Interviewer: The binder covers a mostly helical surface of thiol reductase thioredoxin from Bacillaceae, where hydrophobic side chains lie beside acidic ones.

The target sequence is: MSKQLIKLYQPACNPCTMVSNFLNDQGIEHNSIDVTENPDVAAQYGIMSTPVTILLDEGVEIQRSNGFNPPELEEMVEKLKS

The starting antibody Fv is: VH: QVQLQESGPGLVKPSETLSLTCTVSGFSVSKSNVHWVRQAPGKGLEWLGVIDYRGTTNYNTPFTSRLTISVDTSKNQFSLKLSSVTAADTAVYYCARARFGYFGHWGQGTLVTVSS VL: EIVLTQSPDFQSVTPKEKVTITCRASQSVPLLLHWYQQKPDQSPKLLIKHISVLLSGIPSRFSGSGSGTDFTLTINSLEAEDAATYYCQQGNNKPVTFGQGTKLEIK

Designer: All the structures and shifts in binding here are predictions, not measurements. Binder residues carry VH or VL, and numbering is sequential along each chain.

Interviewer: Tell me whether the VH Y102W variant gains or loses affinity.

Designer: It loses predicted affinity. In CDR-H3, the tyrosine lies against target E74 and hydrogen-bonds to it. Tryptophan is bulkier and lacks the hydroxyl, which may spoil that pairing, but the variant has no reliable model.

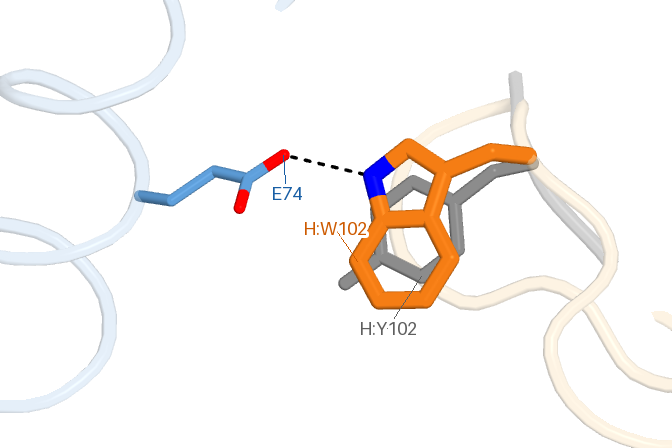
VH Y102W beside target E74, with the old side chain gray, the new one orange and the target's residues blue. Throughout, dashed lines are the polar contacts of just the one model drawn; the text goes by what most predictions agree on, which may be fewer bonds.

Interviewer: So if I introduce VH F100V, does binding go down?

Designer: Yes, it is predicted to drop sharply. This CDR-H3 phenylalanine nestles among target F22, Q26, E74 and V77. The variant's placement is uncertain, but valine is probably too short to fill that space.

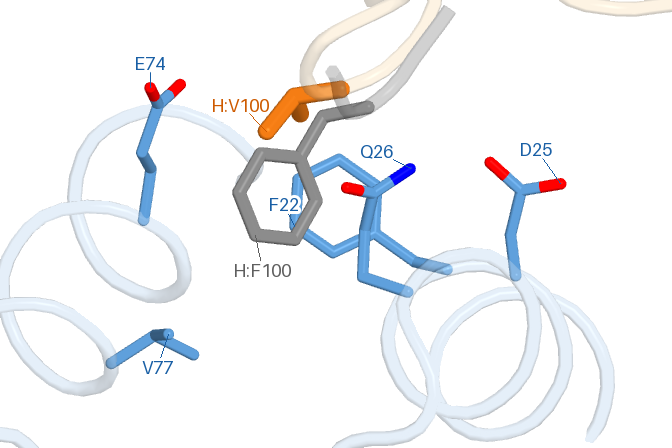
VH F100V overlaid on the earlier pose, with target F22, Q26, E74 and V77.

Interviewer: Does VH Y53H make the binder less effective?

Designer: Yes, less effective in the prediction. The CDR-H2 tyrosine hydrogen-bonds to the backbone of target N24 and rests on D25 and G27. Histidine may not reach as far, though its contacts are unresolved.

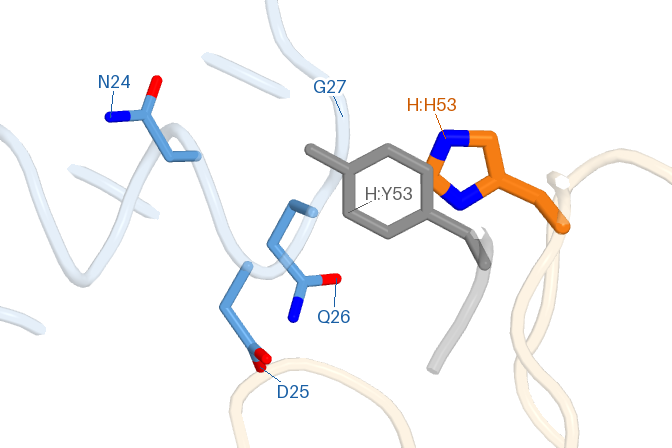
VH Y53H with target N24, D25 and G27.

Interviewer: What would you expect from VL P30Y?

Designer: Expect much stronger binding; this becomes the running best. The CDR-L1 proline contacts target M18. Tyrosine keeps that contact and adds a hydrogen bond to target N14, while the VH F100 backbone gains one to target D25. A longer, aromatic side chain with a polar tip plausibly suits this spot.

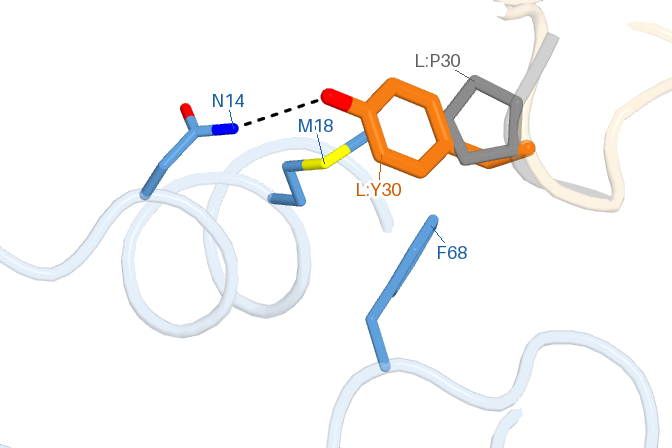
VL P30Y with target N14, M18 and F68.

Interviewer: Relative to the running best, is VH F100G tighter or looser?

Designer: Far looser, as modelled. Glycine removes the ring that meets target F22, Q26, E74 and V77. That presumably leaves a hole and a floppier loop, but no dependable structure shows it.

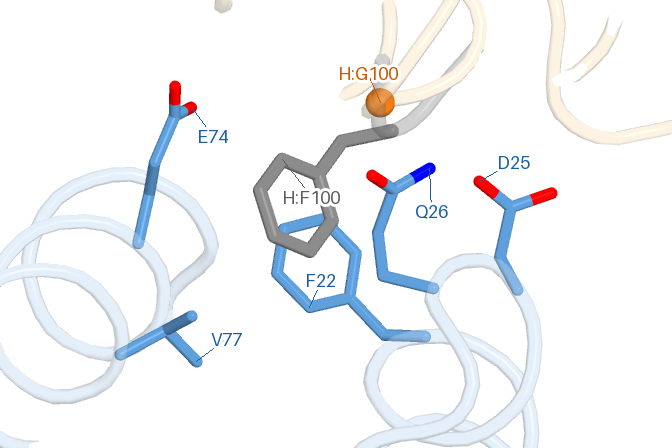
VH F100G overlaid on the earlier pose, with target F22, Q26, E74 and V77.

Interviewer: Tell me what VH Y53R does to affinity.

Designer: It greatly lowers predicted affinity. Arginine only grazes target N24 through G27, losing tyrosine's hydrogen bond and packing. Elsewhere, VL L32 loses target F22 and VL V53 loses target P71. A flexible, charged chain seems a poor substitute for the ring, even beside acidic target D25.

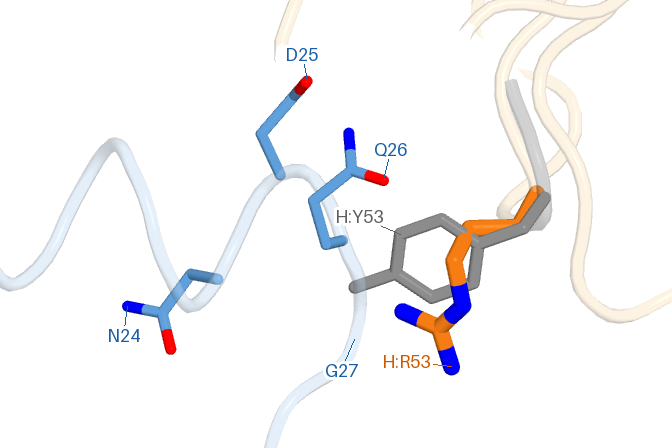
VH Y53R with target N24 through G27.

Interviewer: Does VL L32F gain or lose affinity?

Designer: It is predicted to lose a great deal. This CDR-L1 leucine sits against target F22, F68 and P70. Phenylalanine is hydrophobic too, so size or shape is the likelier problem, although its position cannot be modelled reliably.

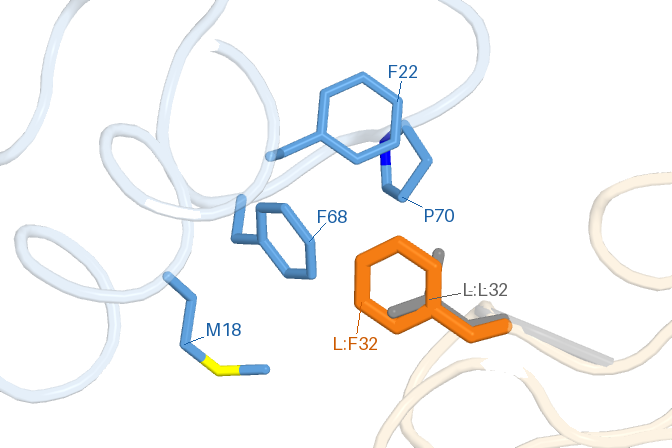
VL L32F overlaid on the earlier pose, with target F22, F68 and P70.

Interviewer: If I introduce VL N92F, does binding go down?

Designer: No, predicted binding goes up, and the change joins VL P30Y in the running best. The CDR-L3 asparagine hardly reaches target M18, whereas phenylalanine presses against it. Aromatic rings pair well with methionine, which may explain the gain. VH R99 also picks up contact with target Q26.

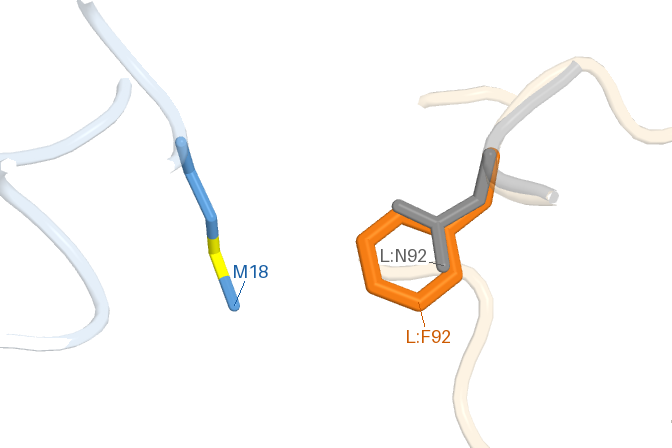
VL N92F with target M18.

Interviewer: Does VL H50K render the binder less effective?

Designer: Yes, far less, by prediction. The CDR-L2 histidine touches target F22, P70 and P71 while hydrogen-bonding to E74. Lysine could in principle pair with that acid, but probably cannot replace a compact ring's packing. Its actual contacts remain uncertain.

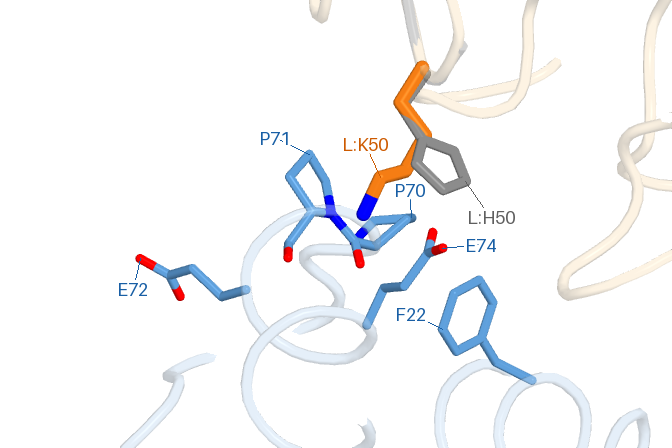
VL H50K overlaid on the earlier pose, with target F22, P70, P71 and E74.

Interviewer: What would you expect if VL Y30D were applied?

Designer: Expect much weaker binding. Aspartate still touches target M18, as tyrosine does, and also meets F68, but a charge against those nonpolar groups is probably costly. Target D25 and Q26 also lose some VH contacts.

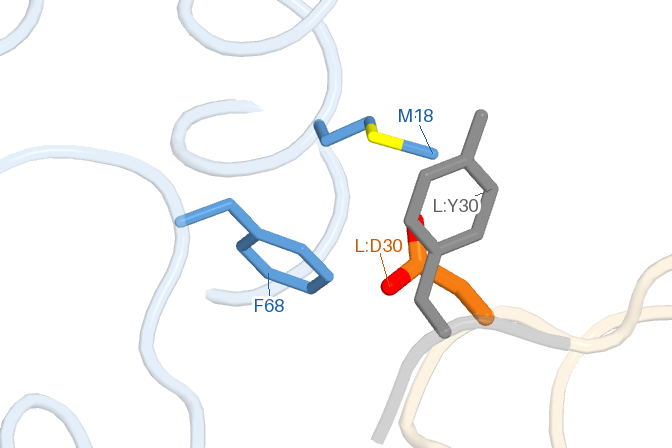
VL Y30D with target M18 and F68.

Interviewer: Is VH Y53V tighter or looser than the running best?

Designer: Much looser, as computed. Valine merely brushes target D25 through G27 and loses the bond to N24, presumably for lack of reach. VL K94 gains a salt bridge to target D25, but VH R99 loses one to target E74.

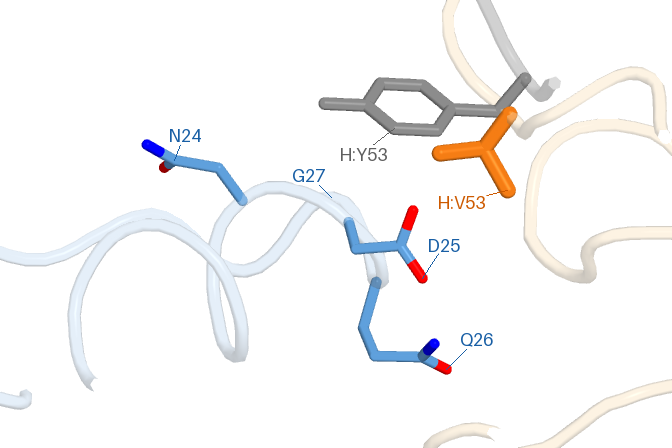
VH Y53V with target N24 through G27.

Interviewer: What does VH Y53Q do to affinity?

Designer: It lowers predicted affinity steeply. Glutamine can donate hydrogen bonds, yet it misses the target N24 backbone and only skims D25 and Q26. The salt bridges shift as they do with valine. Polarity alone apparently cannot replace tyrosine's shape.

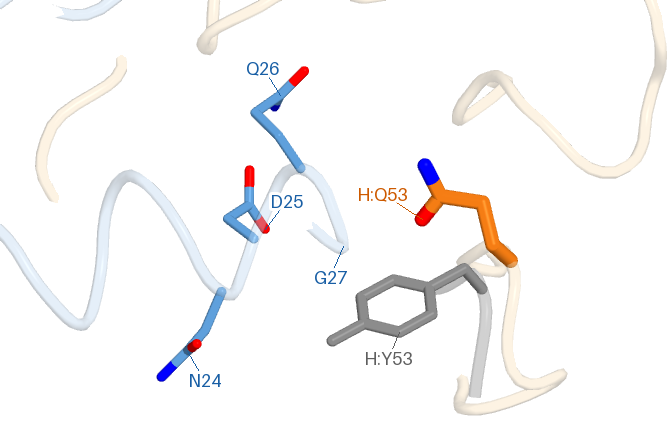
VH Y53Q with target N24 through G27.

Interviewer: Tell me whether VH F100K gains or loses affinity.

Designer: It loses heavily in the prediction. No trustworthy pose emerges, but lysine would put a charge where the ring meets target F22 and V77, a cost that nearby E74 seemingly cannot offset.

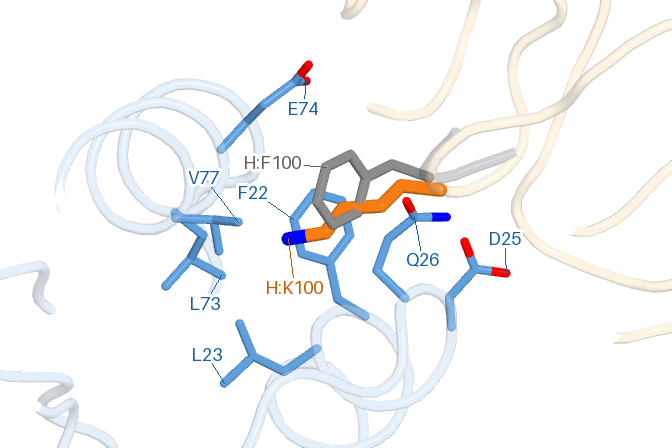
VH F100K overlaid on the earlier pose, with target F22, E74 and V77.

Interviewer: If I introduce VL L31T, does binding go down?

Designer: No, predicted binding holds about steady, and the running best keeps its leucine. Both side chains contact target P70 from CDR-L1. VL Y30 gains target F68 while VL V53 loses target P71, perhaps an even trade.

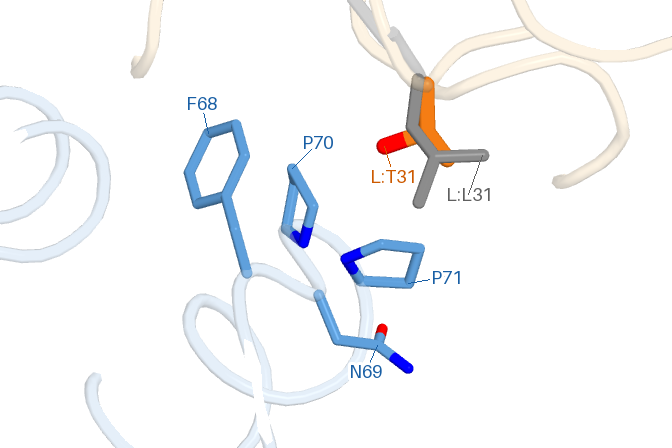
VL L31T with target F68, P70 and P71.

Interviewer: Does VH F100W make the binder less effective?

Designer: Yes, though the predicted loss is milder than in the other trials at this position. Tryptophan keeps phenylalanine's packing partners and adds target L23, and its backbone hydrogen bond moves from target D25 to Q26. However, VH R99 loses target Q26 and E74, and VL H50 loses target F22. The larger ring may crowd its neighbours.

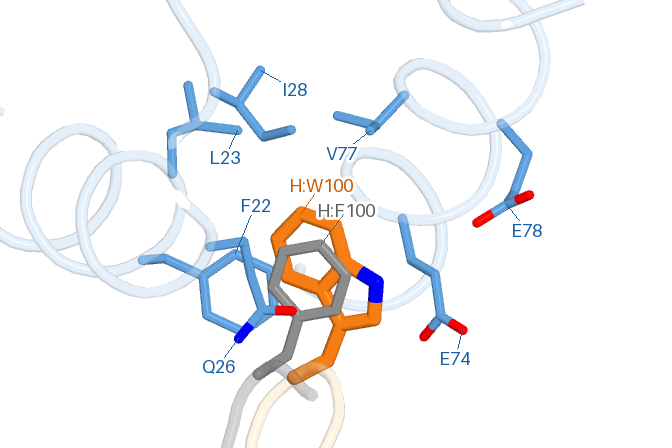
VH F100W with target F22, L23, Q26, E74 and V77.

Interviewer: What would you expect from VL L31G?

Designer: Expect stronger binding, so this change is carried forward. Glycine gives up most of leucine's contact with target P70, while VL Y30 gains target F68. Threonine allows that gain too, but with glycine VL V53 stays on target P71. Extra room or backbone freedom may help the loop settle; the contacts alone don't establish why.

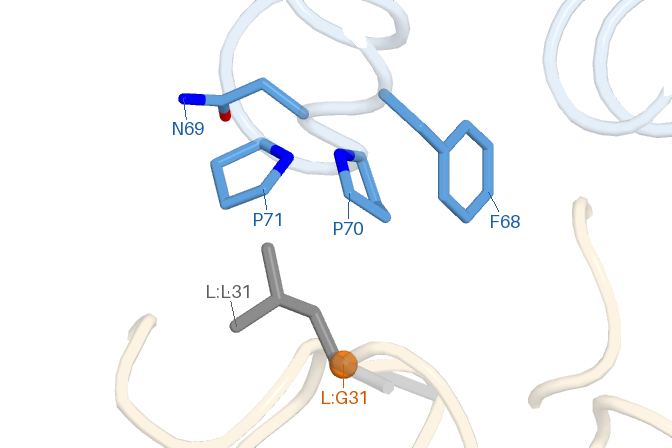
VL L31G with target F68, P70 and P71.

Interviewer: Relative to that running best, is VH N33S tighter or looser?

Designer: Far looser, as predicted. The CDR-H1 asparagine hydrogen-bonds to the target D25 backbone, whereas serine, probably too short, makes no lasting contact. VH F100 also loses its backbone bond to target D25, and VH R99 its contact with target Q26.

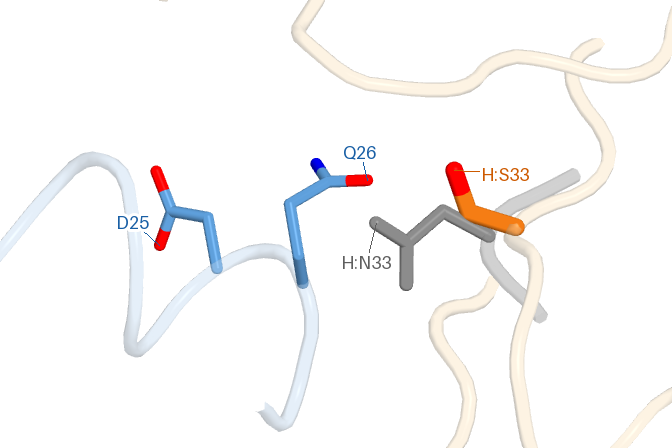
VH N33S with target D25 and Q26.

Interviewer: Tell me what VL L32Y does to affinity.

Designer: It sharply lowers predicted affinity. Tyrosine keeps leucine's contacts with target F22 and F68 but loses P70. Together with the phenylalanine trial, that suggests an aromatic ring fits this space poorly.

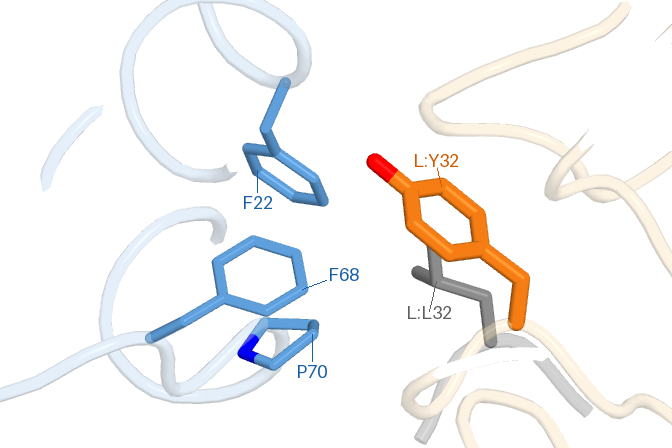
VL L32Y with target F22, F68 and P70.

Interviewer: Which design comes out best overall?

Designer: The one carrying VL P30Y, L31G and N92F, with VH unchanged. It is predicted to bind far better than the start, and its interface is modelled with confidence.

Its sequence is: VH: QVQLQESGPGLVKPSETLSLTCTVSGFSVSKSNVHWVRQAPGKGLEWLGVIDYRGTTNYNTPFTSRLTISVDTSKNQFSLKLSSVTAADTAVYYCARARFGYFGHWGQGTLVTVSS VL: EIVLTQSPDFQSVTPKEKVTITCRASQSVYGLLHWYQQKPDQSPKLLIKHISVLLSGIPSRFSGSGSGTDFTLTINSLEAEDAATYYCQQGFNKPVTFGQGTKLEIK

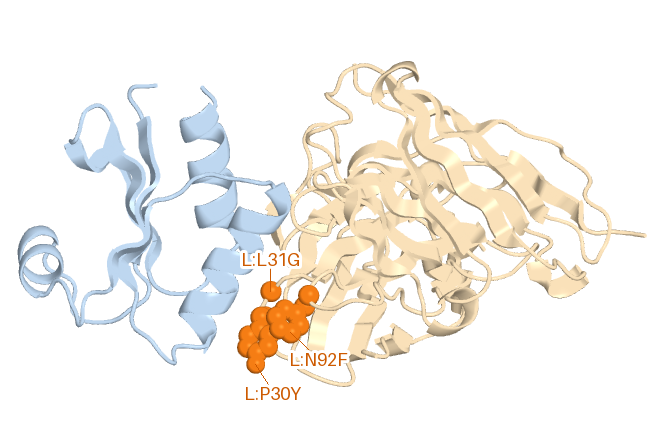
The whole final complex, with the target pale blue, the binder pale orange and the side chains that differ from the start as orange spheres.

Interviewer: So what does this target want from a binder?

Designer: Around target M18, the predictions favor aromatic rings at VL 30 and VL 92, with glycine at VL 31. In the final model VL Y30 lies against target M18 and F68 without its earlier bond to N14, so packing may be its more lasting contribution.

Around target F22, they favor a close fit: phenylalanine at VH 100, leucine at VL 32 and histidine at VL 50. The backbone of target N24 and D25 is best served, among the residues tried, by hydrogen bonds from VH Y53 and VH N33. Target E74 takes hydrogen bonds from VH Y102 and VL H50. VL K49 and VH R99 form salt bridges with target E74 and E78 respectively, though no trial changes either binder residue.

The predictions argue against shortening VH 33, replacing the tyrosine at VH 53, shrinking VH 100, putting tryptophan at VH 100 or VH 102, or placing a ring at VL 32. They also disfavor trading a well-packed ring for a charged side chain, even with an opposite charge nearby.